How can a small helical protein grip a site built largely from β-strands, where aromatic and aliphatic side chains lie among amides and charges? It must cover oily surface while leaving polar groups either water or a partner. Here the target is a DUF6265 domain-containing protein from Bacteroidota, and the binder has 63 residues.

Target sequence: MKKILLSLPAAFLTVLTAQAQQLRASVSDLAFLAGTWTQQHAWGDMEEVWQPPMGNCIVSTFRCVNQGKVVFYEFMVVEQGQQVPELKLRHFNPGSIGWEDKEHPEVLPVTELGKNRVVFSRAGLKLTYERSDPGKLTILLEEENKEKKWDTTRFEMSRKP

Starting binder: EFEFDLDSDDFDSEVQELLEAALEQDDFDDAANKLAEFAKKNGLSSFRLLFALIALVHKYQSQ

Co-folded model of the target and the binder:
Amino acid sequence: MKKILLSLPAAFLTVLTAQAQQLRASVSDLAFLAGTWTQQHAWGDMEEVWQPPMGNCIVSTFRCVNQGKVVFYEFMVVEQGQQVPELKLRHFNPGSIGWEDKEHPEVLPVTELGKNRVVFSRAGLKLTYERSDPGKLTILLEEENKEKKWDTTRFEMSRKP
Amino acid sequence: EFEFDLDSDDFDSEVQELLEAALEQDDFDDAANKLAEFAKKNGLSSFRLLFALIALVHKYQSQ
């Protein structure tokens, strides 16, 4: 009686608690991001370039251009942390005028990883990248506001030949 | 299709006041720099600033 009860419910409970175990990942697990991705968006024409992994890092750049005029840029590195990669990013106004303090980029560790999906997140912020097919990259930006409601913005990027 | 509403309850009064003042600038670059200075001074996250910047872009497009 106890052996049968313990084997079935304990195995199920162990699987549920095992799903909460700490993630381990490497920069090479993010190679699926590599490419040049574009979208005509309401904010402007967007281009995001992801370099392939080189050692323990990846470099990525972004620009948004509205009717020929720069709206903003991003510069991103992904660097290997002790257990997971960390996205470190900065935003820039036209003229390369940075938003973030010299020593304090935005830092988002990997918190979820699948074959073609990654979530970079910290308290109150999630940035998700997902390859929906060979020519598409979905980017989901989620931020918690002061009232603990989540705002969501979605980008549907296409691979540039 | 994403639409952004400046009058949304998603903005606090400080951010909404700055957006209104930034929209009075003649030049988008000057308005964008004013928004970034406000965010830095008041400790707004870079991603909250991104949504405010996009609201600014939308308003300049409609002019």

Every structure is predicted, and every outcome is computed from those models rather than measured. Residues belong to the binder unless identified as the target's.

## Round 1

Q: Which way do Asp7→Ile and Gln61→Leu shift affinity?

A: Upward, in the prediction. The starting binder has no reliable placement on the target, but this one does. Leu61 in helix 3 rests against target Lys69, while loop residue Ile7 finds no lasting partner. Either substitution could be responsible, and both carry forward as the current lead.

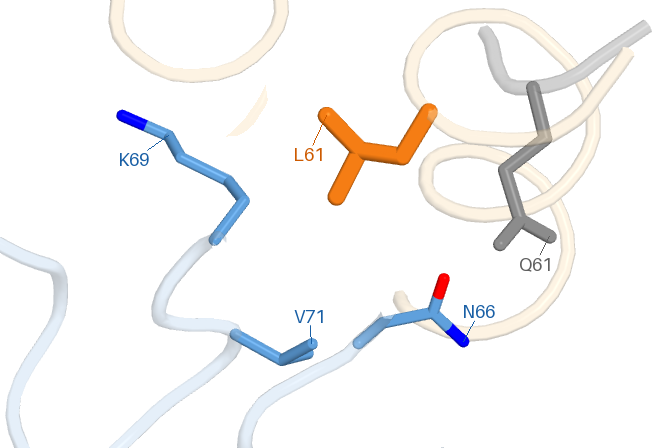
Gln61→Leu near target Asn66, Lys69 and Val71, with the old binder overlaid on the new pose (old side chain gray, new orange, target residues blue). Dashes in these pictures mark polar contacts in a single prediction; the text follows the consensus of the predictions, so the two can differ.

## Round 2

Q: What do Arg48→Asp and Leu50→Met do to binding?

A: They weaken predicted binding, leaving no convincing complex. In helix 3, Arg48 forms salt bridges with target Glu143 and Asp151, and Leu50 lies against target Trp43, Phe72 and Trp99. Aspartate would plausibly repel those acids, though methionine may also contribute. The current lead stands.

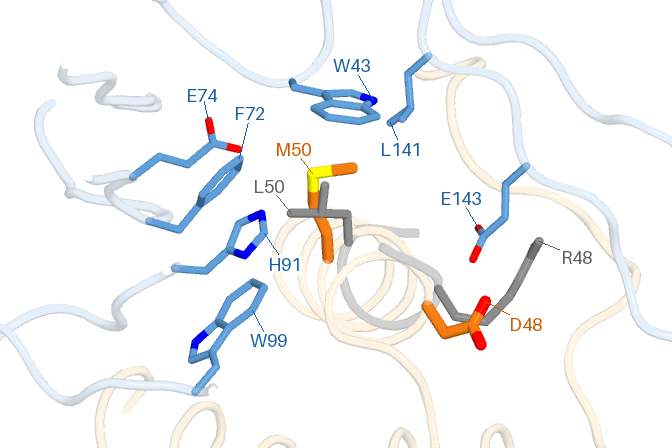
Arg48→Asp and Leu50→Met with target Trp43, Phe72, Trp99 and Glu143.

## Round 3

Q: Would Glu14→Asp and Leu49→Phe leave binding unaffected?

A: No, predicted binding drops sharply, and both are discarded. Glu14 in helix 1 pairs with target Lys146, and Leu49 in helix 3 touches target Trp99. The variant cannot be placed reliably, perhaps because the shorter acid reaches poorly or the ring crowds the tryptophan.

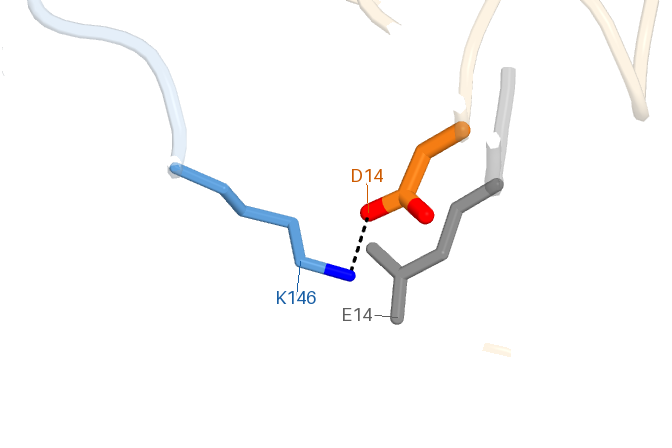
Glu14→Asp beside target Lys146.

## Round 4

Q: In which direction do Asp12→Tyr, Leu50→Ser and Ser62→Tyr move affinity?

A: Steeply downward in the model, with no dependable docking, so none is kept. Loop residue Asp12 only grazes target Asn145 and Lys146, and Ser62 has no regular partner. Suspicion therefore falls on Ser50, whose hydroxyl may suit the target's aromatic patch poorly.

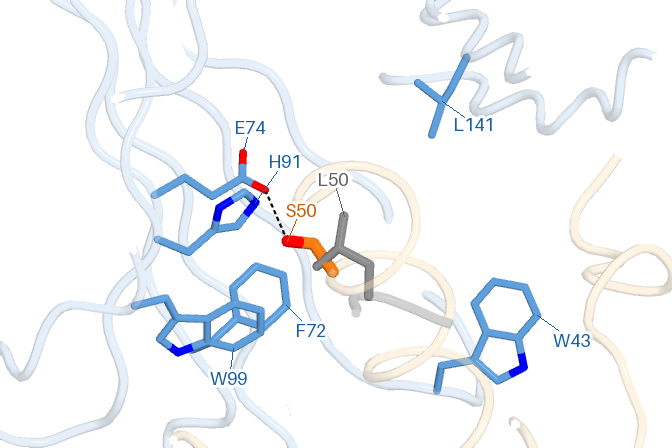
Leu50→Ser among target Trp43, Phe72 and Trp99.

## Round 5

Q: What do Ala36→Trp and Ser46→Val do to binding?

A: They weaken modelled binding and are dropped. Ala36 in helix 2 brushes target Asn93 and Trp99, while Ser46, opening helix 3, hydrogen-bonds to target Glu100 and Glu106. The variant's placement is uncertain. Tryptophan may be too bulky, or branched valine awkward at the helix start.

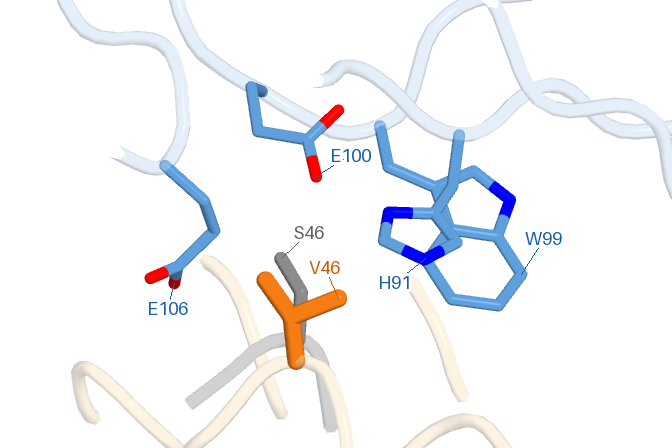
Ser46→Val with target His91, Trp99, Glu100 and Glu106.

## Round 6

Q: Is it true that Glu14→Ile and Ser45→Gln leave binding unaffected?

A: No, computed binding falls heavily, and no credible complex emerges. Isoleucine cannot keep the salt bridge to target Lys146, and glutamine may be too long to reproduce the hydrogen bond from loop residue Ser45 to target Glu143. The current lead stays.

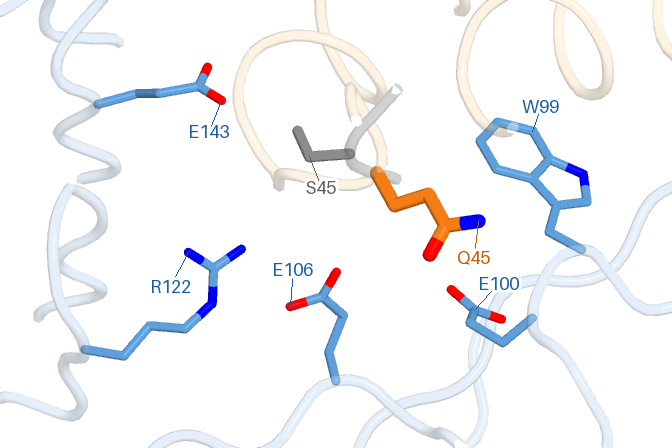
Ser45→Gln near target Glu106, Arg122 and Glu143.

## Round 7

Q: Which way do Ala36→Leu and Ser46→Pro shift affinity?

A: Upward, by prediction, and both join the current lead. Leu36 presses on target Trp99, which alanine scarcely reaches. Pro46 gives up serine's hydrogen bonds but still lies against target Glu100 and Glu106, and its rigid ring may suit the first turn of a helix. Lys40 also gains contact with target Trp99 and a hydrogen bond to the backbone of target Gly98. Neither substitution can claim the gain alone.

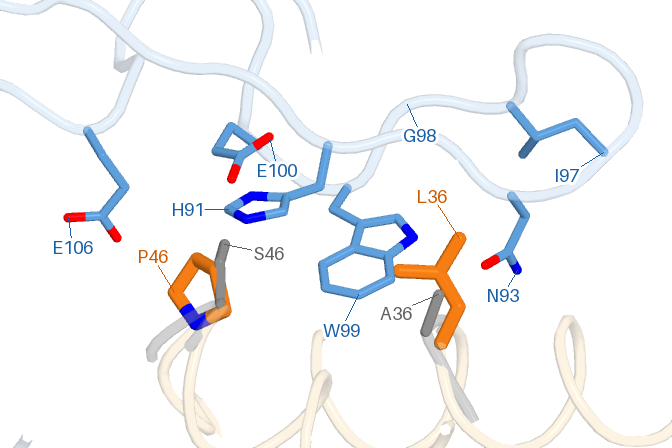
Ala36→Leu and Ser46→Pro with target Gly98, Trp99, Glu100 and Glu106.

## Round 8

Q: What do Glu14→Gln, Asp29→Lys and Leu50→Ile do to binding?

A: They weaken predicted binding and are set aside. Glu14 loses its salt bridge to target Lys146, as does Asp29, in helix 2, to target Lys69. Ile50 keeps leucine's aromatic partners, although Leu53 leaves target Phe72. Lost charge pairing is a plausible cause, as is altered packing.

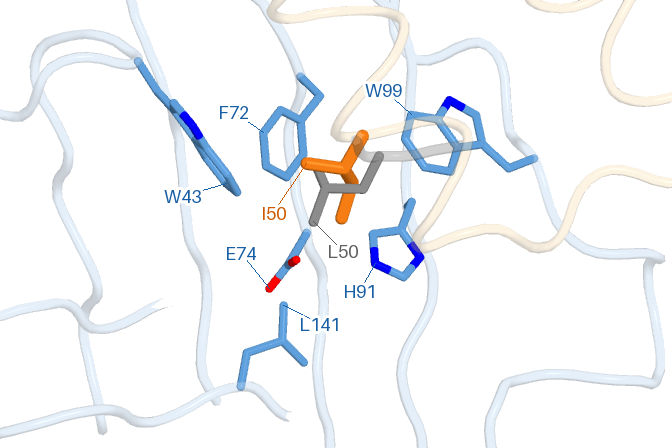
Leu50→Ile among target Trp43, Phe72 and Trp99.

## Round 9

Q: Would binding be indifferent to Ala32→Val and Phe47→Ile?

A: No, modelled binding drops greatly, with no trustworthy pose, and neither is kept. Phe47 in helix 3 nestles among target Leu89, His91, Glu106, Leu125, Leu141 and Glu143, a surface isoleucine probably covers less well. Valine could also disturb the backbone hydrogen bond from Ala32, in helix 2, to target Asn93.

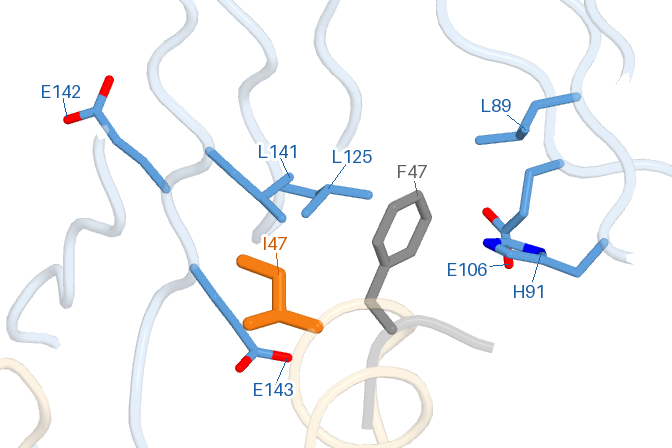
Phe47→Ile with target Leu89, His91, Leu125 and Leu141.

## Round 10

Q: In which direction do Leu36→Phe and Ser45→Glu move affinity?

A: Far downward in the prediction, which no longer settles on a complex. Phenylalanine may overfill leucine's space beside target Trp99, and glutamate brings a like charge toward target Glu143, serine's hydrogen-bond partner. The current lead is unchanged.

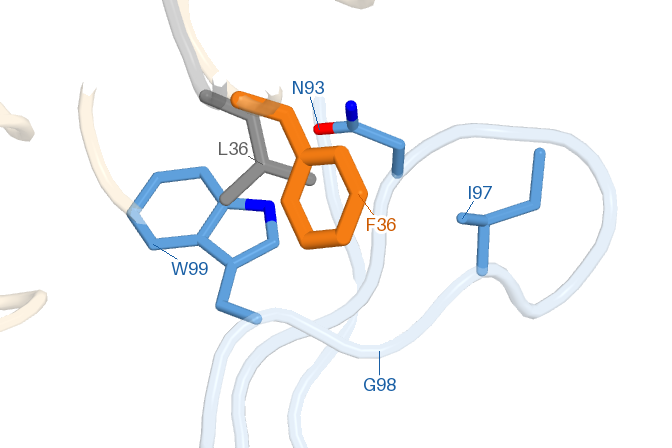
Leu36→Phe near target Asn93, Ile97, Gly98 and Trp99.

## Round 11

Q: What do Asp29→Asn and Leu49→Asn do to binding?

A: They weaken computed binding, and both are dropped. Asn29 still touches target Pro94 but lacks the charge for a salt bridge with target Lys69. Asn49 loses leucine's hydrophobic contact with target Trp99, and Arg48's salt bridge to target Asp151 also disappears. Any of these losses could matter.

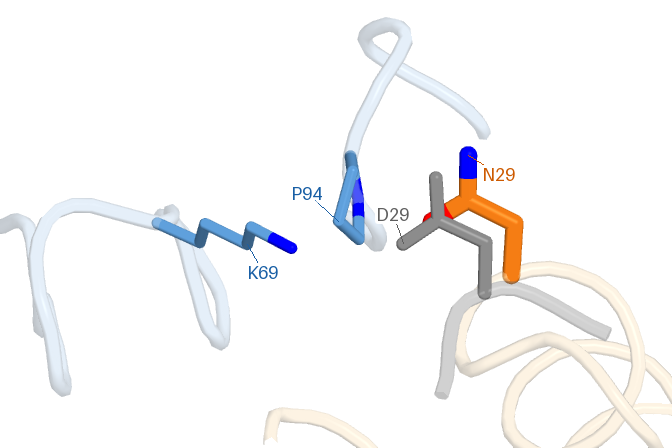
Asp29→Asn beside target Lys69 and Pro94.

## Round 12

Q: Is it true that Leu50→Ala, Phe51→Ala and Ile54→Ala leave binding unaffected?

A: No, predicted binding rises, and all three enter the current lead. Ala50 keeps target Trp43 and Phe72 but releases target Trp99. Position 51 trades target Asp151 and Thr153 for target Trp43, which Ala54 still touches. Small, helix-favoring side chains may let helix 3 sit closer to the aromatic rings, apparently outweighing the loss of Asp29's salt bridge and Lys40's hydrogen bond.

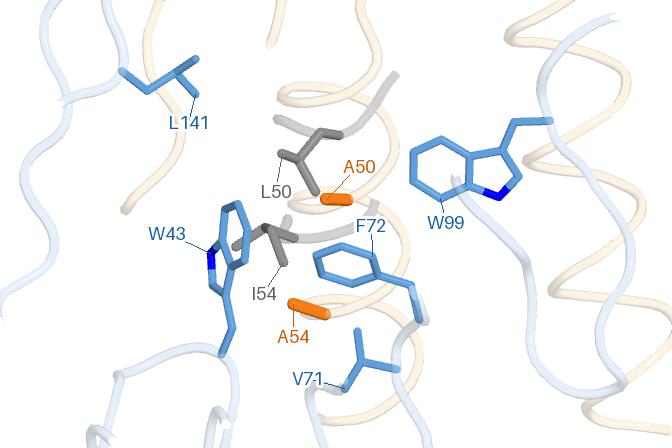
Leu50→Ala and Ile54→Ala with target Trp43, Val71, Phe72 and Trp99.

## Round 13

Q: Which way do Val57→Ala and Leu61→Asn shift affinity?

A: Neither way; predicted affinity is about the same, so the current lead stays. Near the end of helix 3, Ala57 retains target Asn66 and Val71 but loses target Lys69. Asn61 replaces leucine's packing against target Asn66 with hydrogen bonds to its backbone and side chain. The gains and losses may cancel.

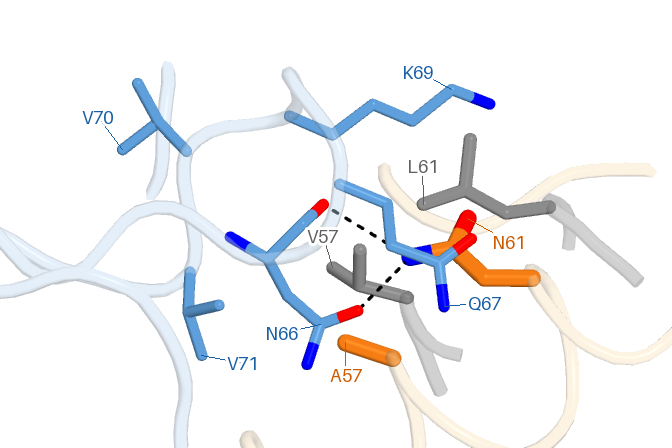
Val57→Ala and Leu61→Asn with target Asn66, Gln67, Lys69 and Val71.

## Round 14

Q: What do Phe2→Ala, Leu36→Val and Ser45→Lys do to binding?

A: They weaken modelled binding and are not kept. Loop position 2 lets go of target Ala42, and the shorter Val36 reaches target Trp99 but not target Asn93. Lys45 swaps serine's hydrogen bond to target Glu143 for one to the backbone of target Glu144. Reduced packing may explain the decline.

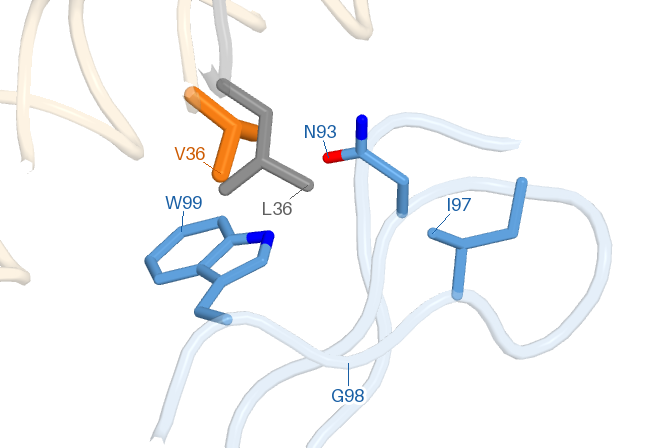
Leu36→Val near target Asn93 and Trp99.

## Round 15

Q: Would Phe2→Met and Leu61→Ile leave binding unaffected?

A: Yes, predicted binding is essentially unchanged, and the current lead remains. Met2 loses target Ala42, but Glu3 takes up that contact. Ile61 keeps target Asn66 and Gln67 and adds target Lys69, suggesting a roughly even exchange.

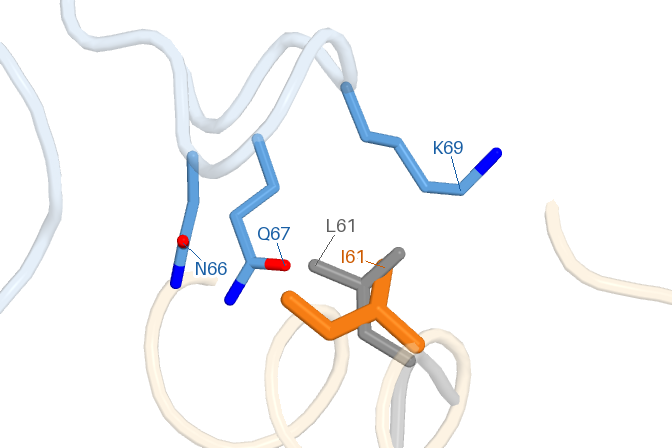
Leu61→Ile beside target Asn66, Gln67 and Lys69.

## Round 16

Q: In which direction do Ala50→Arg and Leu61→Ile move affinity?

A: Sharply downward in the model, which finds no reliable placement, and both are rejected. Ile61 appears tolerated in round 15, pointing to Arg50. A long, charged side chain probably cannot fit where alanine meets target Trp43 and Phe72.

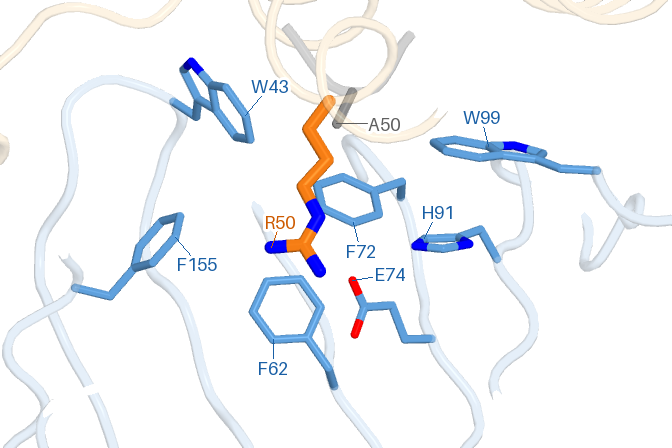
Ala50→Arg, overlaid on the earlier design's pose, with target Trp43, Phe72 and Trp99.

## Round 17

Q: What do Phe2→Met, Ala54→Ile and Val57→Glu do to binding?

A: They greatly weaken predicted binding, leaving the pose unresolved, and none carries forward. Met2 seems harmless in round 15. Restoring Ile54 may crowd target Trp43 now that positions 50 and 51 are alanines, while Glu57 may bury a charge against target Val71.

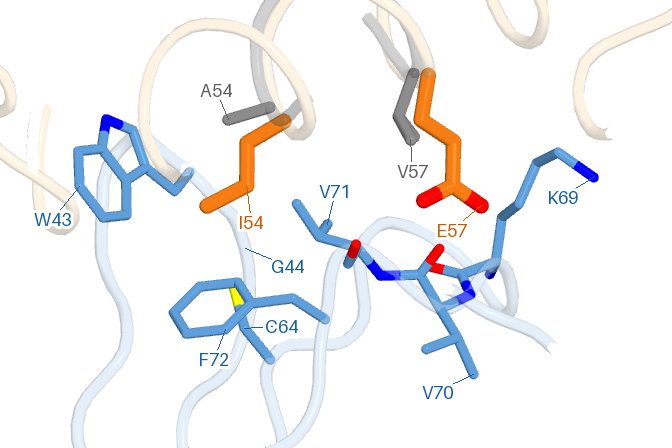
Ala54→Ile and Val57→Glu, overlaid on the earlier design's pose, with target Trp43, Lys69 and Val71.

## Round 18

Q: Is it true that Phe2→Asp and Ala54→Val leave binding unaffected?

A: No, computed binding falls steeply, and the current lead stands. Asp2 loses target Ala42. Val54 still touches target Trp43, but the binder shifts, separating Phe28, Phe47 and Val57 from target Pro94, Trp43 and Lys69, respectively. Valine's bulk or aspartate's charge may drive this, though the contacts alone do not explain so large a fall.

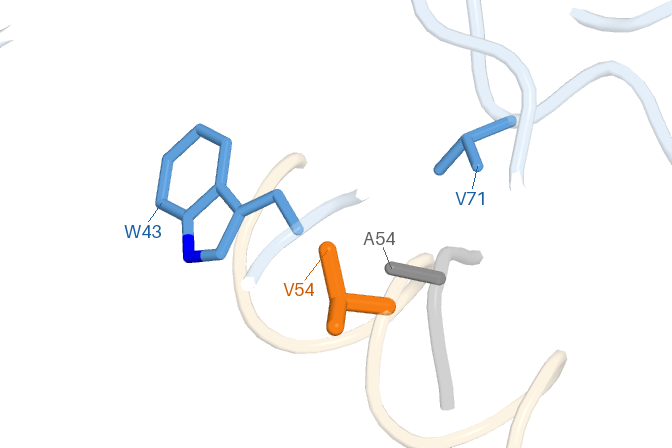
Ala54→Val beside target Trp43 and Val71.

## Round 19

Q: Which way do Val57→Ser and Leu61→Asn shift affinity?

A: Upward, in the prediction, and both join the current lead. Ser57 gives up target Lys69, stays against target Val71 and hydrogen-bonds to target Asn66. Asn61 trades leucine's packing for a hydrogen bond to the backbone of target Asn66. The round 13 variant differs only in having Ala57, so serine makes the difference in this pairing, probably through its hydroxyl.

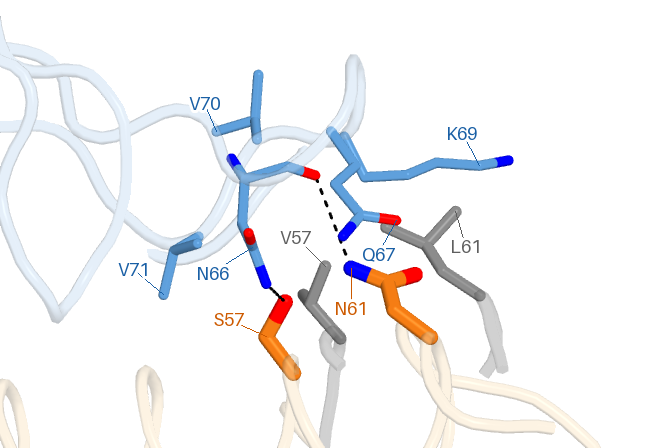
Val57→Ser and Leu61→Asn with target Asn66, Gln67, Lys69 and Val71.

## The resulting design

Round 19 yields the best design overall, with a confidently modelled interface and far better predicted binding than the start. It carries Asp7→Ile, Ala36→Leu, Ser46→Pro, Leu50→Ala, Phe51→Ala, Ile54→Ala, Val57→Ser and Gln61→Asn.

Final binder: EFEFDLISDDFDSEVQELLEAALEQDDFDDAANKLLEFAKKNGLSPFRLAAALAALSHKYNSQ

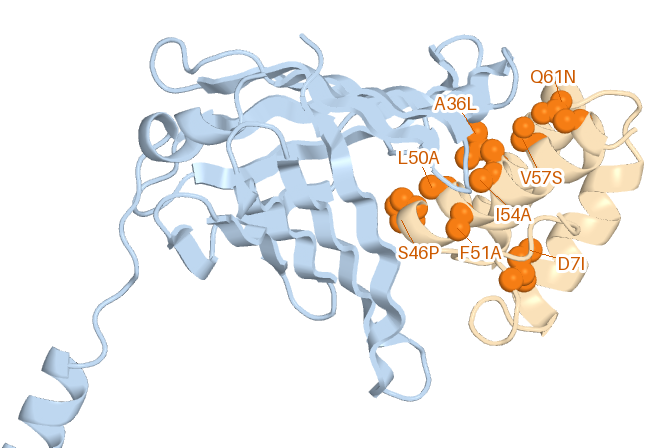
The final complex, with the target pale blue, the binder pale orange and side chains that differ from the start as orange spheres.

## What does this target want?

The predictions favor an interface carried by helix 3, with side-chain size matched to the surface beneath. Aromatic Phe47 covers the patch around target Leu89, Leu125 and Leu141, while small, nonpolar alanines at 50, 51 and 54 accommodate target Trp43. Pro46, Leu49 and Leu53 gather around target Trp99, joined from helix 2 by medium-sized Leu36 and by Lys40.

Around this core, the models favor well-matched polar partners: Ser45 for target Glu143, Glu14 for target Lys146, and Ser57 together with Asn61 for target Asn66.

They disfavor polar or charged residues at 50, branched ones at 54, aromatic rings at 36, acids at 45 or 48, and replacement of Glu14, Phe47 or Leu49. Because these substitutions arrive in combinations, each warning is an inference, strongest where several rounds agree.